# Mutating a minibinder against a helix-turn-helix DNA binding domain protein

Target sequence: MIEYMSVGEVAEYLGLSLNTIKSYDRRGYMPEPDARIGRNFGWSQATIDEWHANRPGRGSRTDLHG

Starting binder sequence: QKRYNVLGMSYYIENGSFKLNGPKGDVEIFLKASTSVEEFIERLYNAMVRNLPSPPSKKQKKEIKKMLKKFRKEIKKELKKLKKQQQQ

This is the structural model for those sequences.
């Protein structure tokens, strides 16, 4: 079990493209990380789950706010 | 802040950030106001185990757990600060 996910692991976990998550990271859209390992930020599954459930809608998908 | 050492790793907590320097490099783990002390200790334990050059022996695991038990007061102190800051 991966305790902290990298950007690529977050993409895989959510079923999104790596480019999508990298874009989110560059734009500061990702949630606050839970860890930094060397030079890389890491996010726990719980952090990503909460963020994904409450992610600002793309207009038509507000049911993810929880 | 108090600095601690175990098995070639040095660590402390300051400004909501647990900082670990060891054989496999630097690790930071962020403490949030909502984090339980017990959950945070488990995360620190896992981070220390992963920072060792080889999987730890039973004796080494026990030593890490003993040192994190001593570190618990530093975590509680920092968590109290974080909760107080959020009330302002």
């Amino acid at each position: 079990m991966i305790e902290y996910m990298s950007v690529g692991e977050v993409a895989e976990y959510l079923g999104l493209s790596l480019n999508t998550i990298k874009s989110y990271d560059r734009r500061g859209y990702m949630p606050e990380p839970d860890a930094r390992i060397g030079r890389n930020f890491g996010w726990s599954q719980a952090t990503i789950d909460e963020w994904h459930a409450n992610r600002p809608g793309r207009g038509s998908r507000t049911d993810l706010h929880g | 802040q108090k600095r601690y050492n175990v098995l070639g790793m040095s660590y402390y907590i300051e400004n909501g950030s647990f900082k670990l320097n060891g054989p496999k490099g630097d690790v930071e783990i962020f403490l949030k106001a909502s984090t339980s002390v017990e959950e945070f200790i488990e995360r620190l334990y896992n981070a220390m185990v992963r920072n060792l050059p080889s999987p730890p022996s039973k004796k080494q695991k026990k030593e890490i757990k003993k040192m994190l038990k001593k570190f618990r007061k530093e975590i509680k102190k920092e968590l109290k600060k974080l909760k107080k800051q959020q009330q302002q």

All structures and effects here come from computation, not from experiment.

## Round 1

The binder takes four mutations: Glu28 to Gln, Phe30 to Ala, Ala47 to Arg and Arg50 to Met. On its fourth strand, Glu28 forms a salt bridge with target Arg36, and Phe30 lies against target Pro33 through Arg36. On its first helix, Ala47 grazes target Glu3, and Arg50 hydrogen-bonds to the target's Met1 backbone. Does the binder become less sticky?

Prediction: Yes, much less sticky than the starting design, which remains the current lead. No reliable complex emerges. Losing the broad phenylalanine ring may matter, but the four effects cannot be separated.

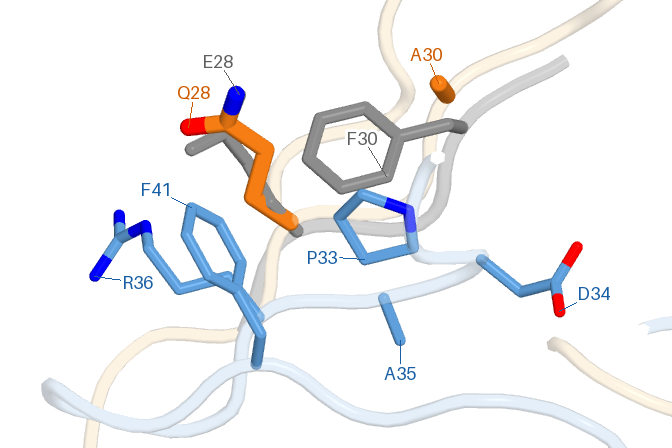
Phe30 to Ala and Glu28 to Gln, overlaid on the earlier pose by target Pro33 through Arg36, with old side chains gray, new ones orange and target residues blue. Each close-up shows one of several predicted models, with close polar atoms joined by dashes; the discussion ignores those that don't recur across predictions.

## Round 2

Binder Glu28, paired with target Arg36, becomes Asp, and Arg43, a first-helix residue paired with target Glu3, becomes Met. How does this change affinity?

Prediction: It probably lowers it, and the model cannot place the binder with confidence. Shortening one charged side chain and neutralizing another may compromise both salt bridges.

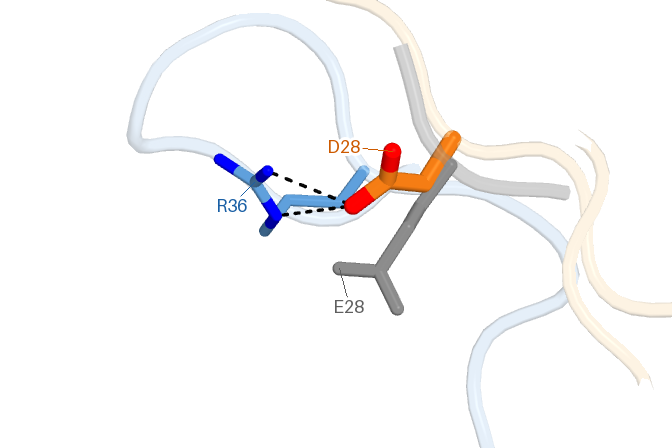
Glu28 to Asp beside target Arg36.

## Round 3

Next come Asp26 to Ala, Phe30 to Met, Lys32 to Leu and Asn46 to Glu. Asp26 bonds backbone to backbone with target Gly38, and Phe30 covers target Pro33 through Arg36. Lys32, in a loop, pairs with target Asp34, while the helical Asn46 hydrogen-bonds to target Glu3. Does the complex strengthen or weaken?

Prediction: It weakens greatly, leaving no trustworthy pose. Removing a positive charge and adding a negative one plausibly suits these acidic target residues poorly, though the lost ring could also contribute.

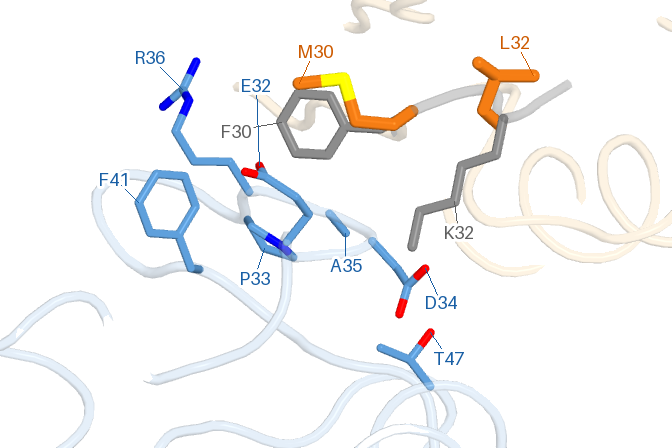
Phe30 to Met and Lys32 to Leu, overlaid on the earlier pose near target Glu32 through Arg36.

## Round 4

The mutations are Phe30 to Arg, Lys32 to Leu, Asn46 to Ser and Arg50 to Val. The old residues touch target Pro33 through Arg36, Asp34, Glu3 and Met1, respectively. Is this binder less sticky?

Prediction: Yes, by a wide margin, and its placement is uncertain. Strand, loop and helix contacts all change together, so no single mutation can be blamed.

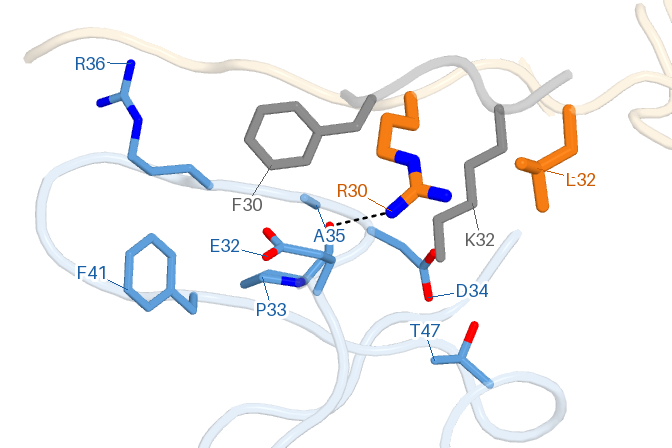
Phe30 to Arg and Lys32 to Leu near target Glu32 through Arg36.

## Round 5

This round combines Glu28 to Lys, Ile29 to Val, Lys32 to Gln and Arg50 to His. The original residues meet target Arg36, Tyr4, Asp34 and Met1, in that order. What happens to affinity?

Prediction: It probably falls sharply, with no dependable binding arrangement. Lysine could repel target Arg36, and glutamine cannot form a salt bridge with target Asp34.

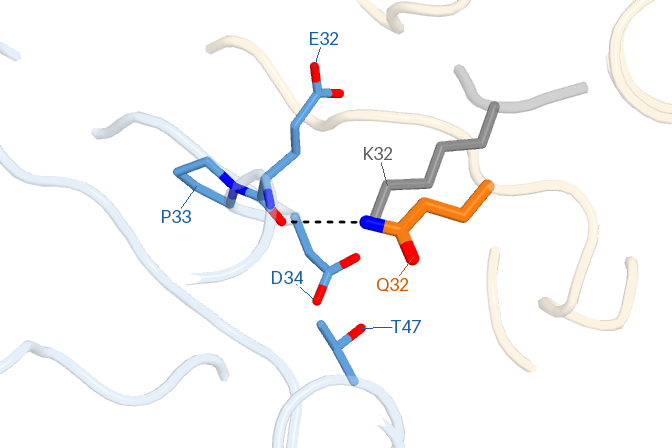
Lys32 to Gln near target Glu32, Pro33, Asp34 and Thr47.

## Round 6

Binder Ser10, on the second strand, becomes Thr, and Thr35, in a loop, becomes Val. Neither has a lasting target contact. Do these mutations strengthen or weaken the complex?

Prediction: They strengthen it, and the variant becomes the current lead. The new residues also stay clear of the target. Elsewhere, binder Lys32 now packs against target Asp34, Arg43 gains a salt bridge to that same aspartate, and Asn46 loses its packing on target Glu3. Any influence is presumably indirect, through the binder's fold.

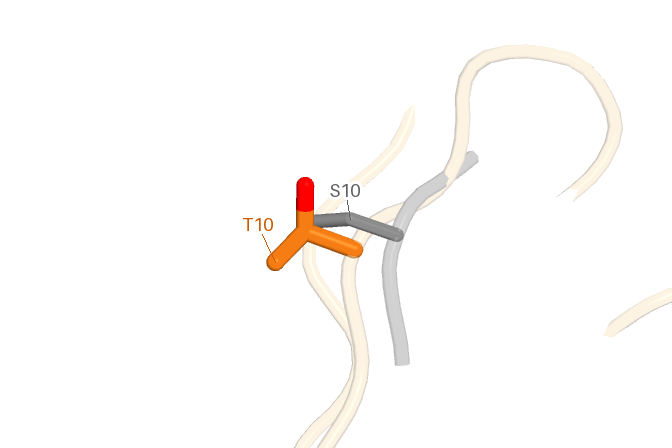
Ser10 to Thr, with no target residue near enough to draw.

## Round 7

Binder Asp26, whose backbone bonds to target Gly38, becomes Glu. Arg50, now only brushing target Glu3, becomes Gln. Does the binder lose stickiness?

Prediction: No, it is about equally sticky, and the current lead stays. Glu26 keeps the backbone bond and adds a salt bridge to target Arg36, while Gln50 rests on target Met1. These contacts bring no evident net gain.

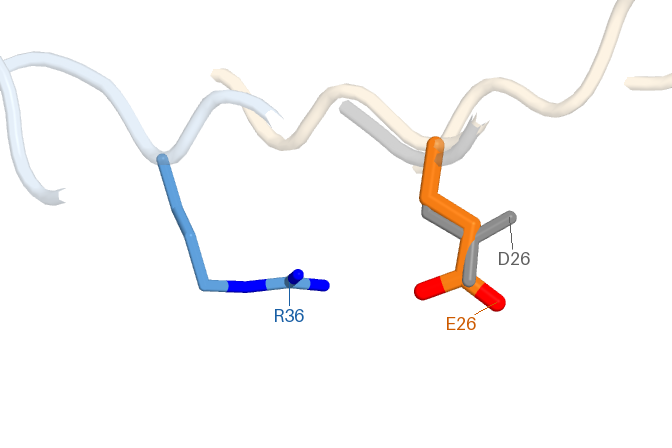
Asp26 to Glu beside target Arg36.

## Round 8

Take Lys32 to Tyr and Arg43 to Tyr. Both form salt bridges with target Asp34, and Lys32 also packs against target Glu32 and bonds to its backbone. How does affinity respond?

Prediction: It probably drops steeply, and no convincing pose is found. Neutral rings would leave target Asp34 without either positive partner.

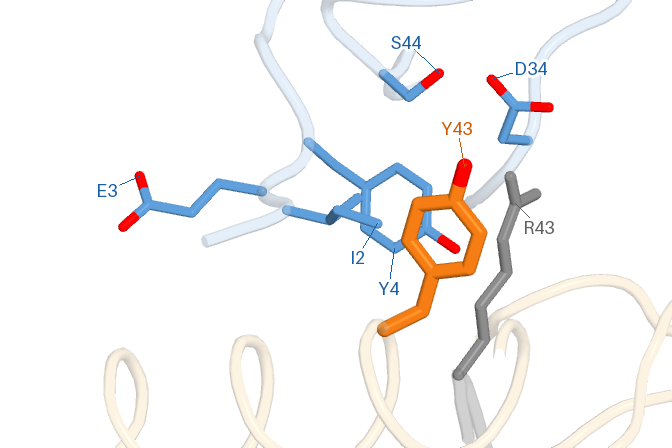
Arg43 to Tyr near target Ile2, Glu3, Tyr4 and Asp34.

## Round 9

The mutations are Val27 to Phe and Glu28 to Ile. Val27 only skims target Arg36 and Ile37, while Glu28 holds Arg36 through both backbone and side chain. Is the complex stronger or weaker?

Prediction: Weaker. Phe27 settles against target Ile37, and Ile28 keeps the packing and backbone bond with target Arg36 but loses the salt bridge. A polar residue may suit that arginine better, or the added ring may be unhelpful.

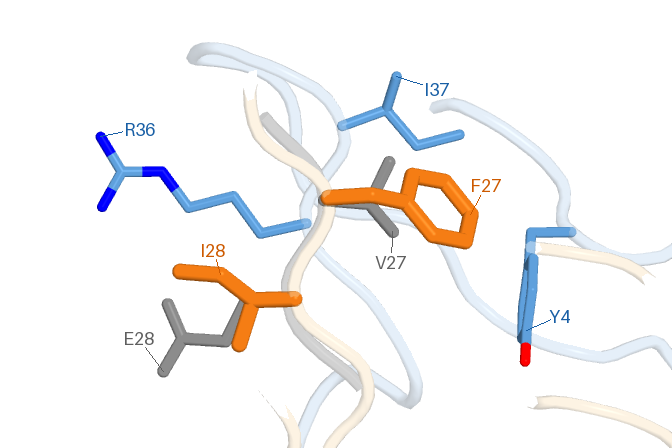
Val27 to Phe and Glu28 to Ile near target Tyr4, Arg36 and Ile37.

## Round 10

Binder Glu28, the partner of target Arg36, becomes Met, and Ile29, which leans on target Tyr4, becomes Phe. Does stickiness decline?

Prediction: Yes, severely, and the model settles on no clear pose. The ring may crowd the meeting strands, while methionine offers the arginine little polar interaction.

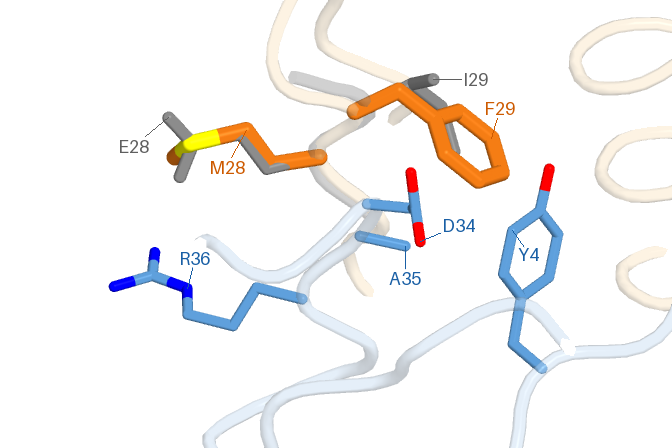
Glu28 to Met and Ile29 to Phe near target Tyr4 and Asp34 through Arg36.

## Round 11

Val27 to Phe is now paired with Arg43 to Tyr. The valine lightly touches target Arg36 and Ile37, and the arginine pairs with target Asp34. How does this change affinity?

Prediction: It probably lowers it greatly. Phe27 contacts target Tyr4, Ala35 and Ile37, and Tyr43 contacts target Ile2, Glu3, Tyr4 and Ser44. Binder Glu42 and Asn46 also reach target Ile2, while Lys32 stops packing on target Glu32. The added contacts apparently fail to compensate for the lost salt bridge or the extra bulk.

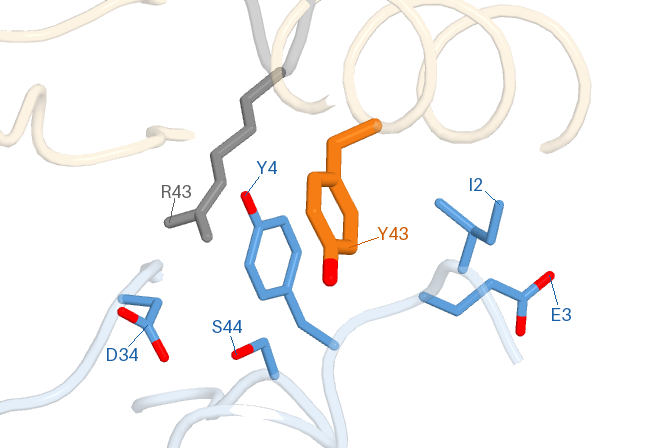
Arg43 to Tyr among target Ile2, Glu3, Tyr4, Asp34 and Ser44.

## Round 12

Consider Glu28 to Tyr and Ile29 to Met, replacing the binder residues against target Arg36 and Tyr4. Do they strengthen or weaken the complex?

Prediction: They weaken it markedly, with no credible docked structure. A bulky ring and an unbranched chain may fit poorly where the strands meet.

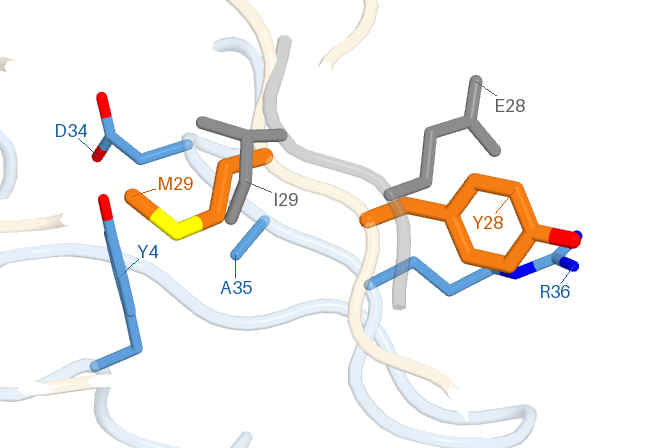
Glu28 to Tyr and Ile29 to Met near target Tyr4 and Arg36.

## Round 13

Binder Ile29, resting on target Tyr4, again becomes Met. Lys83, on the second helix and without steady target contact, becomes Glu. Is the binder less sticky?

Prediction: Yes, far less. Met29 merely brushes target Tyr4, Asp34 and Ala35, and Glu83 stays out of contact. Looser packing at 29 is the likelier cause, though the distant charge reversal is not excluded.

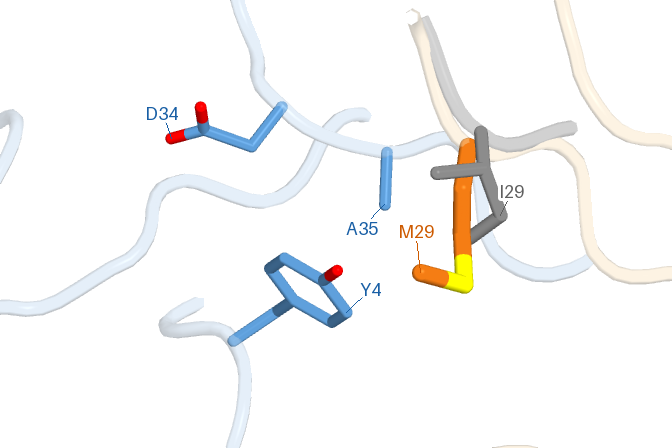
Ile29 to Met near target Tyr4, Asp34 and Ala35.

## Round 14

The mutations are Ile29 to Leu and Asn46 to Thr. Ile29 sits against target Tyr4, and Asn46 hardly reaches target Glu3. What happens to affinity?

Prediction: It probably rises, making this the current lead. Leu29 packs against target Tyr4 and Ala35, and Thr46 against target Met1 and Ile2. Binder Arg43 also meets target Ile2, and Arg50 bonds to that residue's backbone. Leucine's different branching and threonine's methyl group may both suit these nonpolar surfaces, but their shares are unknown.

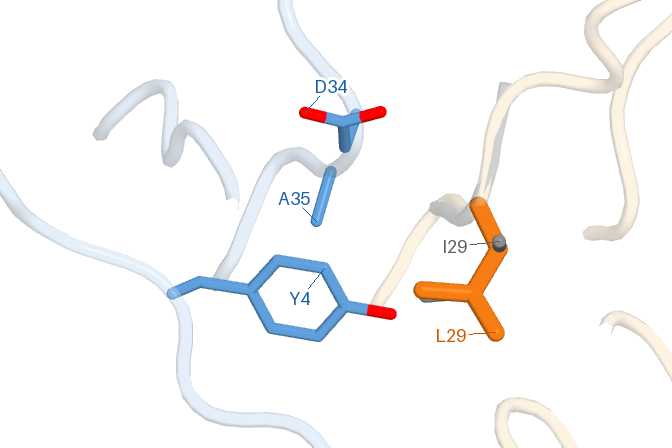
Ile29 to Leu near target Tyr4, Asp34 and Ala35.

## Round 15

Binder Val27, in faint contact with target Arg36 and Ile37, becomes Asp. Thr46, against target Met1 and Ile2, becomes Leu. Is the complex strengthened or weakened?

Prediction: Greatly weakened. Asp27 touches target Ile37 and bonds to the Gly38 backbone, and Leu46 keeps the same neighbors. However, binder Lys32 and Arg50 lose hydrogen bonds to target Thr47 and Ile2, respectively. A charge against isoleucine may be costly, or the larger leucine may shift the helix.

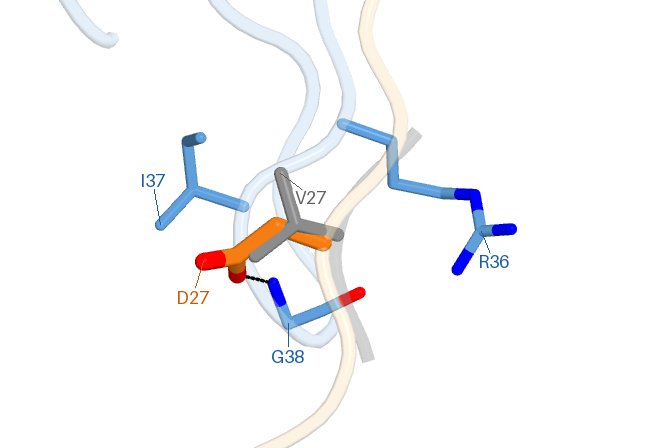
Val27 to Asp near target Arg36, Ile37 and Gly38.

## Round 16

This round brings Glu28 to Gln, Ala33 to Pro in the loop, and Leu44 to Ala and Lys76 to Glu in the helices. Only Glu28 steadily contacts the target, at Arg36. Does the binder become less sticky?

Prediction: No, it becomes stickier and takes over as the current lead. Gln28 retains only the backbone bond to target Arg36, so that salt bridge is dispensable here. The other three still make no steady contact. Binder Arg50 gains packing on target Met1, while Phe30 and Thr46 lose theirs on target Arg36 and Ile2, respectively. The contacts do not explain the gain, though proline may stiffen the loop.

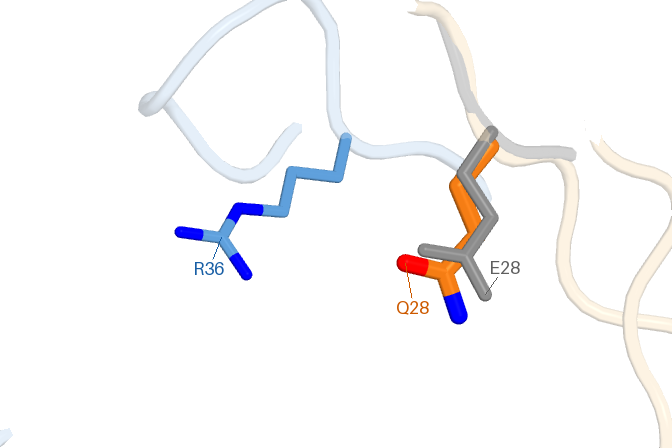
Glu28 to Gln beside target Arg36.

## Round 17

Binder Thr46, against target Met1, becomes Met, and Arg50 becomes Leu. The arginine packs on target Met1, bonds to the Ile2 backbone and pairs with Glu3. How does affinity change?

Prediction: It probably falls a long way. Met46 scarcely touches target Met1, and Leu50 has no lasting contact. The helix seems to lose much of its hold on the target's N-terminus.

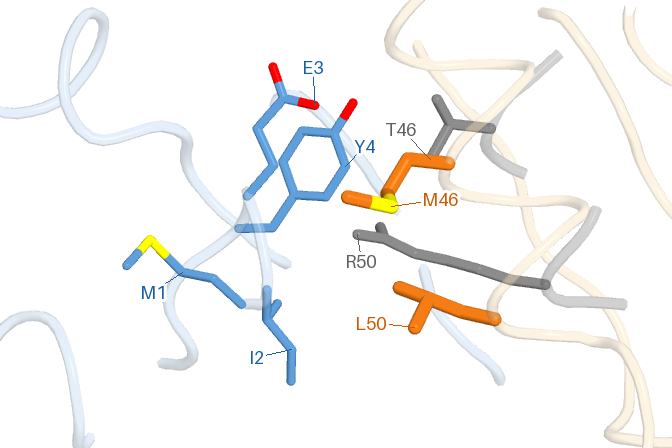
Thr46 to Met and Arg50 to Leu near target Met1 through Tyr4.

## Round 18

The mutations are Leu29 to Asn and Arg43 to Glu. Leu29 rests on target Ala35, while Arg43 lies against target Ile2 and pairs with Asp34. Do they strengthen or weaken the complex?

Prediction: They weaken it drastically, and the pose becomes unreliable. Glutamate would likely repel target Asp34, and asparagine is a poor substitute for nonpolar packing.

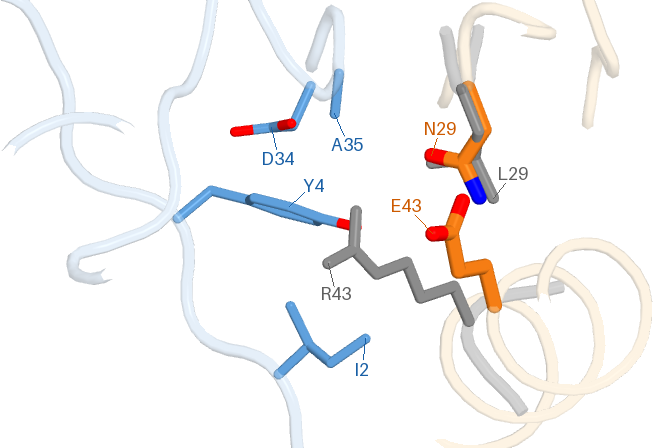
Leu29 to Asn and Arg43 to Glu near target Ile2, Tyr4, Asp34 and Ala35.

## Round 19

Binder Leu29, against target Ala35, reverts to Ile, and Pro33, which has no steady target contact, also becomes Ile. Is the binder less sticky?

Prediction: Yes, much less. Ile29 only grazes target Tyr4, Asp34 and Ala35, and Ile33 remains out of contact, although binder Gln28 gains a hydrogen bond to target Arg36. Poorer packing, a looser loop or both could be responsible.

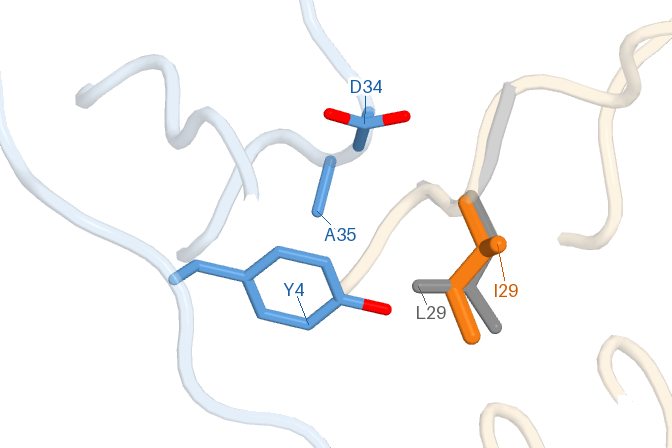
Leu29 to Ile near target Tyr4, Asp34 and Ala35.

## What the predictions favor

The best design comes from round 16. It has a confidently modelled interface and is predicted to bind far better than the start. It carries Ser10 to Thr, Glu28 to Gln, Ile29 to Leu, Ala33 to Pro, Thr35 to Val, Leu44 to Ala, Asn46 to Thr and Lys76 to Glu.

Final binder sequence: QKRYNVLGMTYYIENGSFKLNGPKGDVQLFLKPSVSVEEFIERAYTAMVRNLPSPPSKKQKKEIKKMLKKFRKEIEKELKKLKKQQQQ

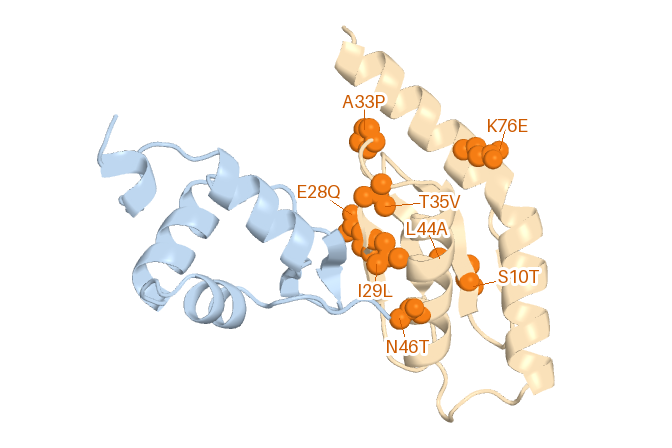
The final complex, with the target pale blue, the binder pale orange and side chains that differ from the start as orange spheres.

Every round changes several residues, so preferences at single positions are inferences. The predictions favor a binder strand whose positions 26, 28 and 30 form backbone hydrogen bonds with target Gly38, Arg36 and Asp34. Along it, they favor small, nonpolar Val27, polar Gln or Glu at 28, Leu29 against target Ala35, and an aromatic Phe30 covering target Glu32 through Ala35 and Phe41.

Target Asp34 appears to want positive partners, supplied by binder Lys32 and Arg43. At the target's N-terminus, the predictions favor compact Thr46 against Met1 and a long polar residue at 50, where arginine reaches Met1, Ile2 and Glu3, and glutamine is tolerated in an earlier lead.

They argue against removing the positive charges at 32 and 43, replacing Phe30, putting a ring or an acid at 27, placing hydrophobic residues at 28 or 50, and using longer side chains at 46.